Researcher: How does an antibody grip a surface where hydrophobic side chains and exposed backbone lie between charged residues? That is the problem posed by this site on a response regulator receiver domain-containing protein from Bradyrhizobium.

The target is: MSQDPFIACIDDDKSVRDAIEGFLKAFGFAVQAFSSAEDFMQSGRLNQTSCLIADVKLPGMSGIQLQQRLTASGQRVPTIFITAFSDPHRRAQALGAGAICFLEKPITKDDLLNCIQLALEQRREGGSS

The starting Fv is: VH: QVQLVQSGAEVKKPGASVKVSCKASGYTFLAYNIHWVRQAPGQGLEWVGWIYHYTKDTFYAQKFRGRVTMTRDTSISTAYMELSRLRSDDTAVYYCARQQGPGYPPRFLYWGRGTLVTVSS VL: QAVLTQPPSVSGAPGQRVTISCTGSSSFDEELFVVHWYQQLPGTAPKLLIYGNDYRPSGVPDRFSGSKSGTSASLAITGLQAEDEADYYCQSYDYDNMVVVFGGGTQLTVL

Predicted complex (target, then binder):
Amino acid sequence: MSQDPFIACIDDDKSVRDAIEGFLKAFGFAVQAFSSAEDFMQSGRLNQTSCLIADVKLPGMSGIQLQQRLTASGQRVPTIFITAFSDPHRRAQALGAGAICFLEKPITKDDLLNCIQLALEQRREGGSS
Amino acid sequence: QVQLVQSGAEVKKPGASVKVSCKASGYTFLAYNIHWVRQAPGQGLEWVGWIYHYTKDTFYAQKFRGRVTMTRDTSISTAYMELSRLRSDDTAVYYCARQQGPGYPPRFLYWGRGTLVTVSS
Amino acid sequence: QAVLTQPPSVSGAPGQRVTISCTGSSSFDEELFVVHWYQQLPGTAPKLLIYGNDYRPSGVPDRFSGSKSGTSASLAITGLQAEDEADYYCQSYDYDNMVVVFGGGTQLTVL
């Protein structure tokens, strides 16, 4: 049970989805990738998601809008944002809302793993409140 | 077990600076933002800003930009808030608070006991 | 900038129900409007009482409850006790300016 935290990944680029999914599966994580925020929300996987990795810029609902909507509906999912282009406003917005990390592509394996470890730490503690 | 231990009371003259510390324990320091909130005597709560300890990112309320600097020392799990060019209306209790979990608005489950900063001639 | 408005004071007798309102200015988006509530006893730091409009942290009695309608929120205290005499703050977020917003506070007196 504790060795299978579920990680959701949202990115509209298939090659990015495949790369992240493949890397995380190789490290022993349960992972599913989604092409849109809407697909993730409708997936039935929301309550079991220990960590969300989301591209900031997505067709339709952005990654930041997704986090706002989840929070407004009472969902508390530790979130790592990724982006092709860093923007100080979006970065401040994401980190101010308590995102674990805001990573610029290309992301390194070490940065992603470090951020996931922080997300899982927050998840374990957050379960008490 | 989560604790935020703040430095002691300070008395300062107008024009001086003050640096308040907030030592964290009982959790993974790098995983959570620290916010600073002040309260003037007999007044309400006023948000000052936050620092993200993993990357040192900061964001300050407009009123304090140019006078406040938030820093941290990860080796001793301590956050700092420095306020410069002090005025008498900066007299307040300054709290550090840890943001609990992700999402908007940030919620503050854990608070320091506060540091009274008094600015008087 | 977004503003949260609270009554300056409310009062009630032991055992009664009281409510404290928190009204957001027109700049708040009602679909994203979320409020947290804090209790502050004299000389102490604020204590998180209600988060996400209506969730109670562990250790908060169920006689405290929160609700939201549009851009207005309400804290209800039933079975009022002397120990409930405190200041109460609502808190939300101004998305446009990316700042935390506190209400002005409400002083609850138990008669």

Modeller: All structures and binding outcomes here are computed predictions, not measurements. Numbering is sequential along each chain; binder residues carry VH or VL, and the rest are the target's. At the start, VH W50, VH Y52 and VH Y54 cover a patch that includes L95, I100 and L118. VH D57 and VH R98 form salt bridges with R91 and E125, while VH CDR-H3 lies against R76 and A97. Each candidate is compared with the template, the best design so far.

Researcher: What does VH H53P do in CDR-H2?

Modeller: Predicted binding is stronger, and this becomes the template. Neither residue keeps steady contact with the target, so proline may act by shaping the loop. Elsewhere, VH Y104 trades Q68 for G96 and a hydrogen bond to the A97 backbone.

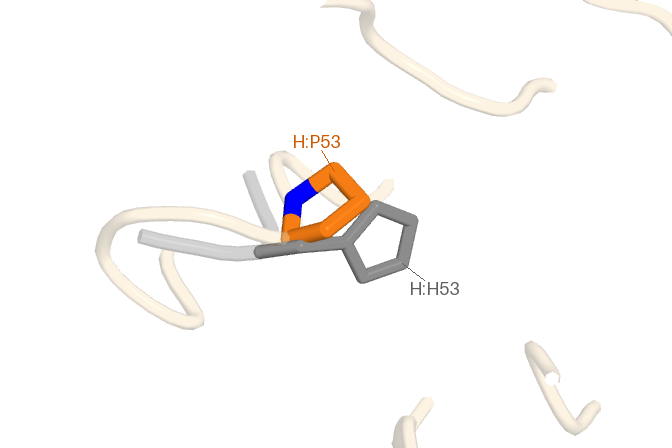
VH H53P is shown with the old side chain gray and the new orange; target residues, blue in close-ups, are too distant to appear here. In every panel, a dashed line is a polar contact in that particular model; the discussion ignores those that don't recur across predictions.

Researcher: And VH T28K/Y32F in CDR-H1?

Modeller: It scores level with the template, which stays. VH K28 replaces a hydrogen bond to E121 with packing against E121 and L118, and its backbone bonds to E125. VH F32 lies against Q122 and E125 but lacks tyrosine's hydrogen bond to E125. Gains and losses may cancel.

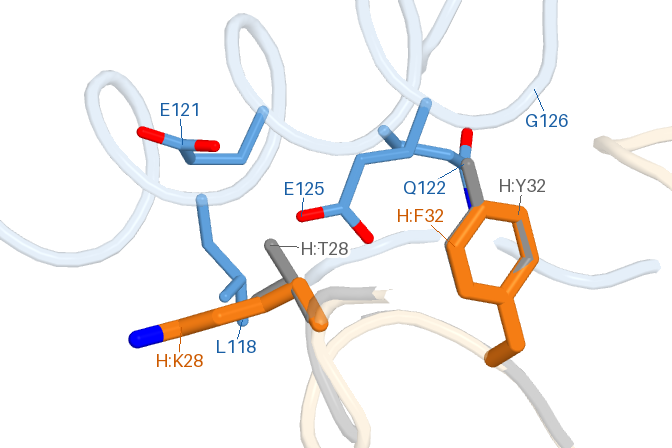
VH T28K/Y32F is shown with L118, E121, Q122 and E125.

Researcher: What about VH Y110R in CDR-H3?

Modeller: Predicted binding is about the same, so the swap is not kept. Tyrosine only grazes E125 and S129, and arginine finds no lasting partner, which suggests a peripheral position.

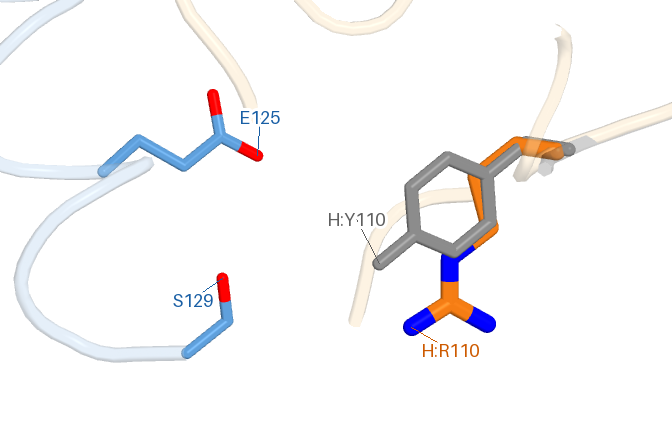
VH Y110R is shown with E125 and S129.

Researcher: How does VH Y52T/D57N fare in CDR-H2?

Modeller: It scores far below the template. There, VH Y52 rests on L95 and I100 and hydrogen-bonds to the I100 backbone, while VH D57 pairs with R91. The candidate cannot be placed reliably on the target, so its contacts are unknown. Removing both ring and charge plausibly costs an anchor, but their shares cannot be separated.

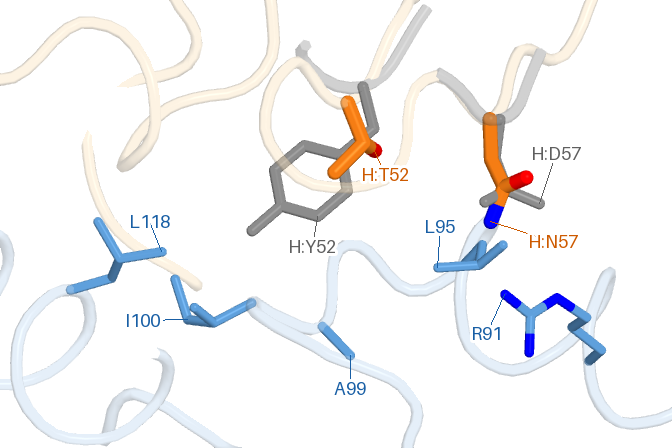
VH Y52T/D57N is shown with R91, L95 and I100.

Researcher: What happens with VH P102F in CDR-H3?

Modeller: The prediction hardly moves, and proline stays. Proline touches R76, whereas phenylalanine reaches Q67, T79, F81 and A97 through A99. The contacts do not explain why this wider footprint brings no benefit.

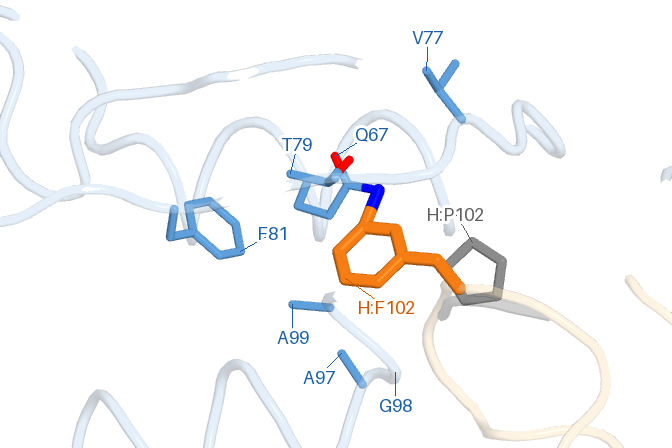
VH P102F is shown with Q67, T79, F81 and A97.

Researcher: And VH K56G/Y104N, across CDR-H2 and CDR-H3?

Modeller: This scores above the template, and both swaps carry forward. VH position 56 has no steady contact either way. VH N104 still rests on A97 but gives up tyrosine's contact with G96 and its bonds to the Q93 and A97 backbone. Meanwhile, VH A31 meets L118, and E125 switches from VH R98 to VH T28. Glycine may ease a turn, or asparagine may fit more comfortably; neither is isolated.

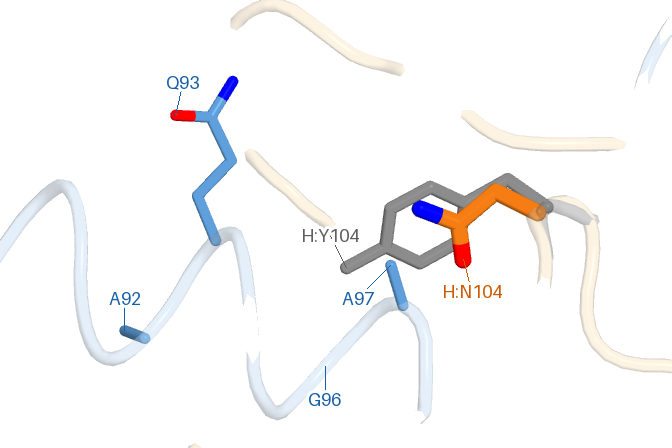
VH Y104N is shown with A92, Q93, G96 and A97.

Researcher: What comes of VH Y32K/Y52F?

Modeller: Predicted binding is much weaker. VH K32 replaces tyrosine's hydrogen bond to E125 with a salt bridge and bonds to the Q122 backbone. VH F52 still covers L95 and I100 but loses the bond to the I100 backbone. The new charge pair apparently cannot make up for what the tyrosines supply.

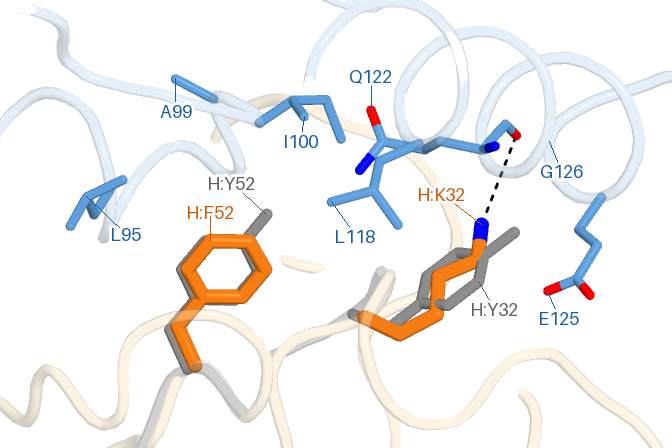
VH Y32K/Y52F is shown with L95, I100, Q122 and E125.

Researcher: How about VH Y52F/D57E?

Modeller: It scores below the template. VH F52 keeps L95 but loses I100, hydrogen bond included. The longer VH E57 preserves the R91 salt bridge but leaves L95, and VH G103 loses its backbone bond to A97. A looser fit around that patch may be responsible.

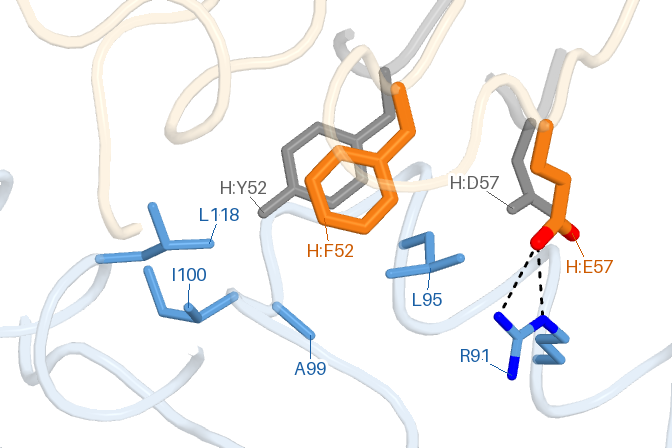
VH Y52F/D57E is shown with R91, L95 and I100.

Researcher: And VH Y52S/D57E?

Modeller: Binding is predicted to be weaker. Serine makes no lasting contact where tyrosine spans L95 and I100, although VH E57 holds both R91 and L95. Serine's hydroxyl probably sits on too short a side chain to substitute.

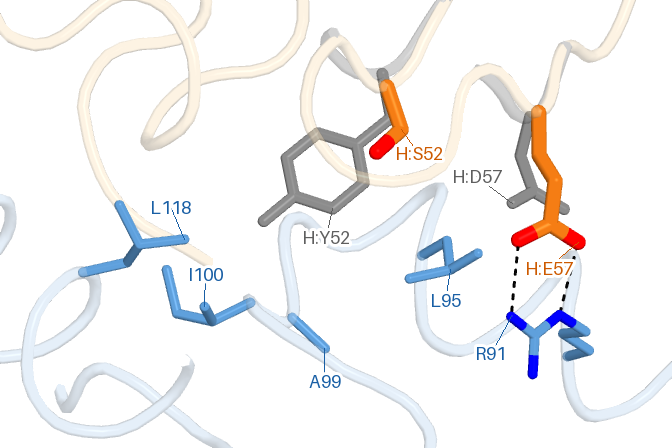
VH Y52S/D57E is shown with R91, L95 and I100.

Researcher: What does VH Y52F do alone?

Modeller: It falls below the template. The ring still meets L95 and I100, but the bond to the I100 backbone is gone, which points to the hydroxyl as important. The drop is smaller than with VH Y32K/Y52F, suggesting that lysine adds its own cost there.

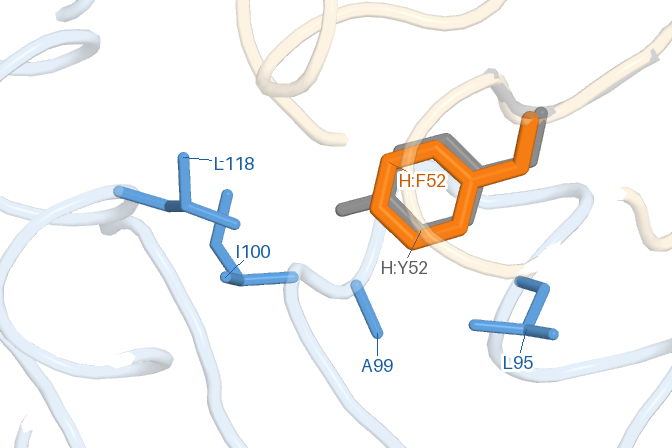
VH Y52F is shown with L95, A99, I100 and L118.

Researcher: What about VH N104Y/L109G in CDR-H3?

Modeller: Predicted binding weakens. VH Y104 adds Q68 and G96 to asparagine's A97 contact and regains its bonds to the target backbone, while VH G109 loses leucine's faint touch on S129. Tyrosine may fit less well despite its contacts, or leucine may support the loop.

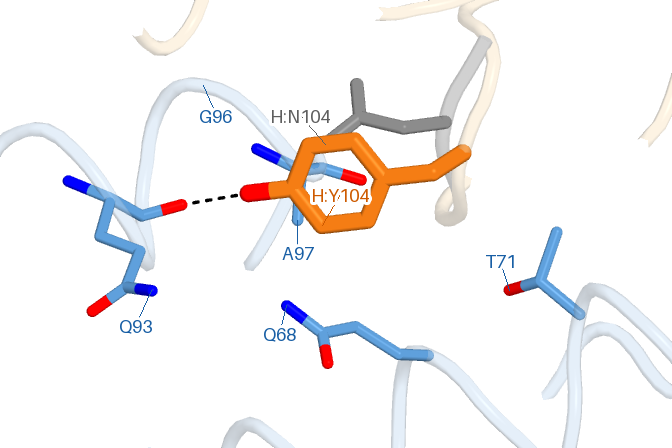
VH N104Y is shown with Q68, Q93, G96 and A97.

Researcher: And VH P105Y/R107D, in the same loop?

Modeller: The pair scores about even and is not kept. VH Y105 reaches T71, where proline has no steady contact. VH D107 removes a positive charge near R76, but also loses arginine's packing there and its bond to the S129 backbone. The acid forms no salt bridge in return.

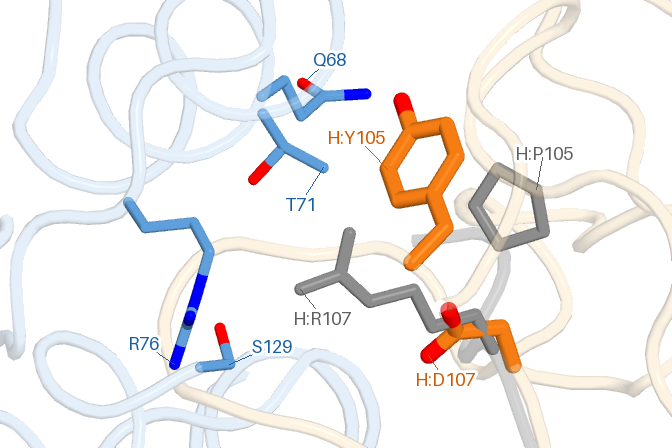
VH P105Y/R107D is shown with T71, R76 and S129.

Researcher: How does VH Y52M/N104Y compare?

Modeller: It scores below the template. VH M52 retains L95 but neither touches I100 nor bonds to its backbone. VH Y104 recovers Q68, G96 and its bonds to the Q93 and A97 backbone. The loss at I100 fits the earlier candidates, though either swap could contribute.

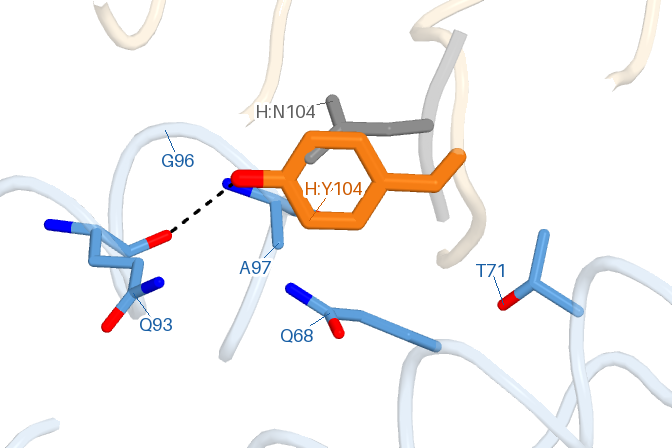
VH N104Y is shown with Q68, T71, Q93 and A97.

Researcher: What does VH R107Q do?

Modeller: Predicted binding is essentially unchanged, so arginine stays. Glutamine holds neither R76 nor S129. Relief from repulsion may offset the lost contacts, or the position may simply matter little.

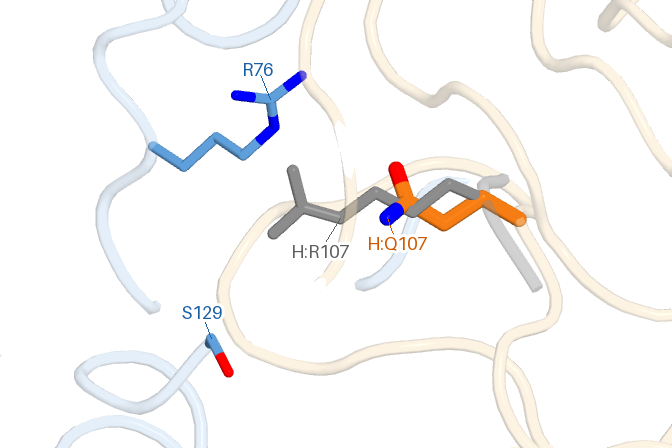
VH R107Q is shown with R76 and S129.

Researcher: And VH N33Q/P105G, across CDR-H1 and CDR-H3?

Modeller: Predicted binding is stronger, making this the template. VH Q33 keeps asparagine's bond to the L95 backbone, and VH G105 brushes T71, where proline has no steady partner. VH P102 gains P78 and Q122, and E125 returns to VH R98, but those shifts also occur in candidates that score level. Glutamine's reach or glycine's flexibility might help; the contacts do not settle it.

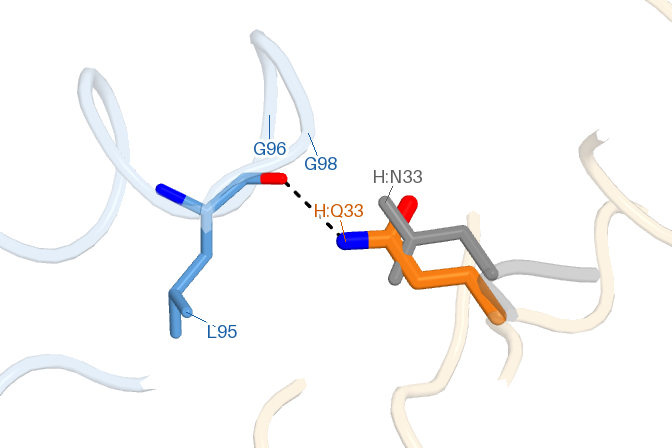
VH N33Q is shown with L95, G96 and G98.

Researcher: Which design is best overall?

Modeller: The one carrying VH N33Q/H53P/K56G/Y104N/P105G, which scores far above the start.

Its sequence is: VH: QVQLVQSGAEVKKPGASVKVSCKASGYTFLAYQIHWVRQAPGQGLEWVGWIYPYTGDTFYAQKFRGRVTMTRDTSISTAYMELSRLRSDDTAVYYCARQQGPGNGPRFLYWGRGTLVTVSS VL: QAVLTQPPSVSGAPGQRVTISCTGSSSFDEELFVVHWYQQLPGTAPKLLIYGNDYRPSGVPDRFSGSKSGTSASLAITGLQAEDEADYYCQSYDYDNMVVVFGGGTQLTVL

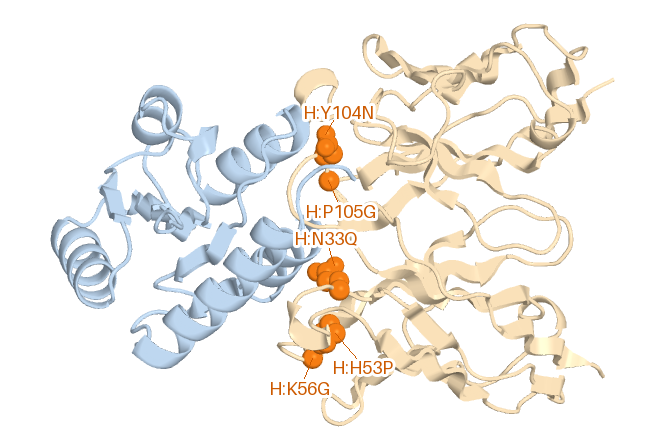
The final complex shows the target in pale blue and the binder in pale orange, with side chains changed from the start as orange spheres.

Researcher: So what does this target want from a binder?

Modeller: The predictions most clearly favor tyrosine at VH 52, with its ring on L95 and I100 and its hydroxyl reaching the I100 backbone. Every candidate replacing it scores lower. They also favor an aromatic residue over lysine at VH 32, beside Q122 and E125.

The best design keeps an acid at VH 57 for R91, a base at VH 98 for E125 and an amide at VH 33 for the L95 backbone. VH W50, VH Y54, VH F59, VL Y51, VL Y93 and VL Y95 add aromatic packing, though no swap tests them.

In the loops, the predictions favor VH P53, VH G56 together with VH N104, and VH Q33 together with VH G105, possibly for reasons of shape. VH positions 102, 107 and 110 tolerate the swaps tried. Avoid stripping the ring or hydroxyl from VH Y52, and avoid assuming that extra contacts or a new salt bridge mean stronger predicted binding.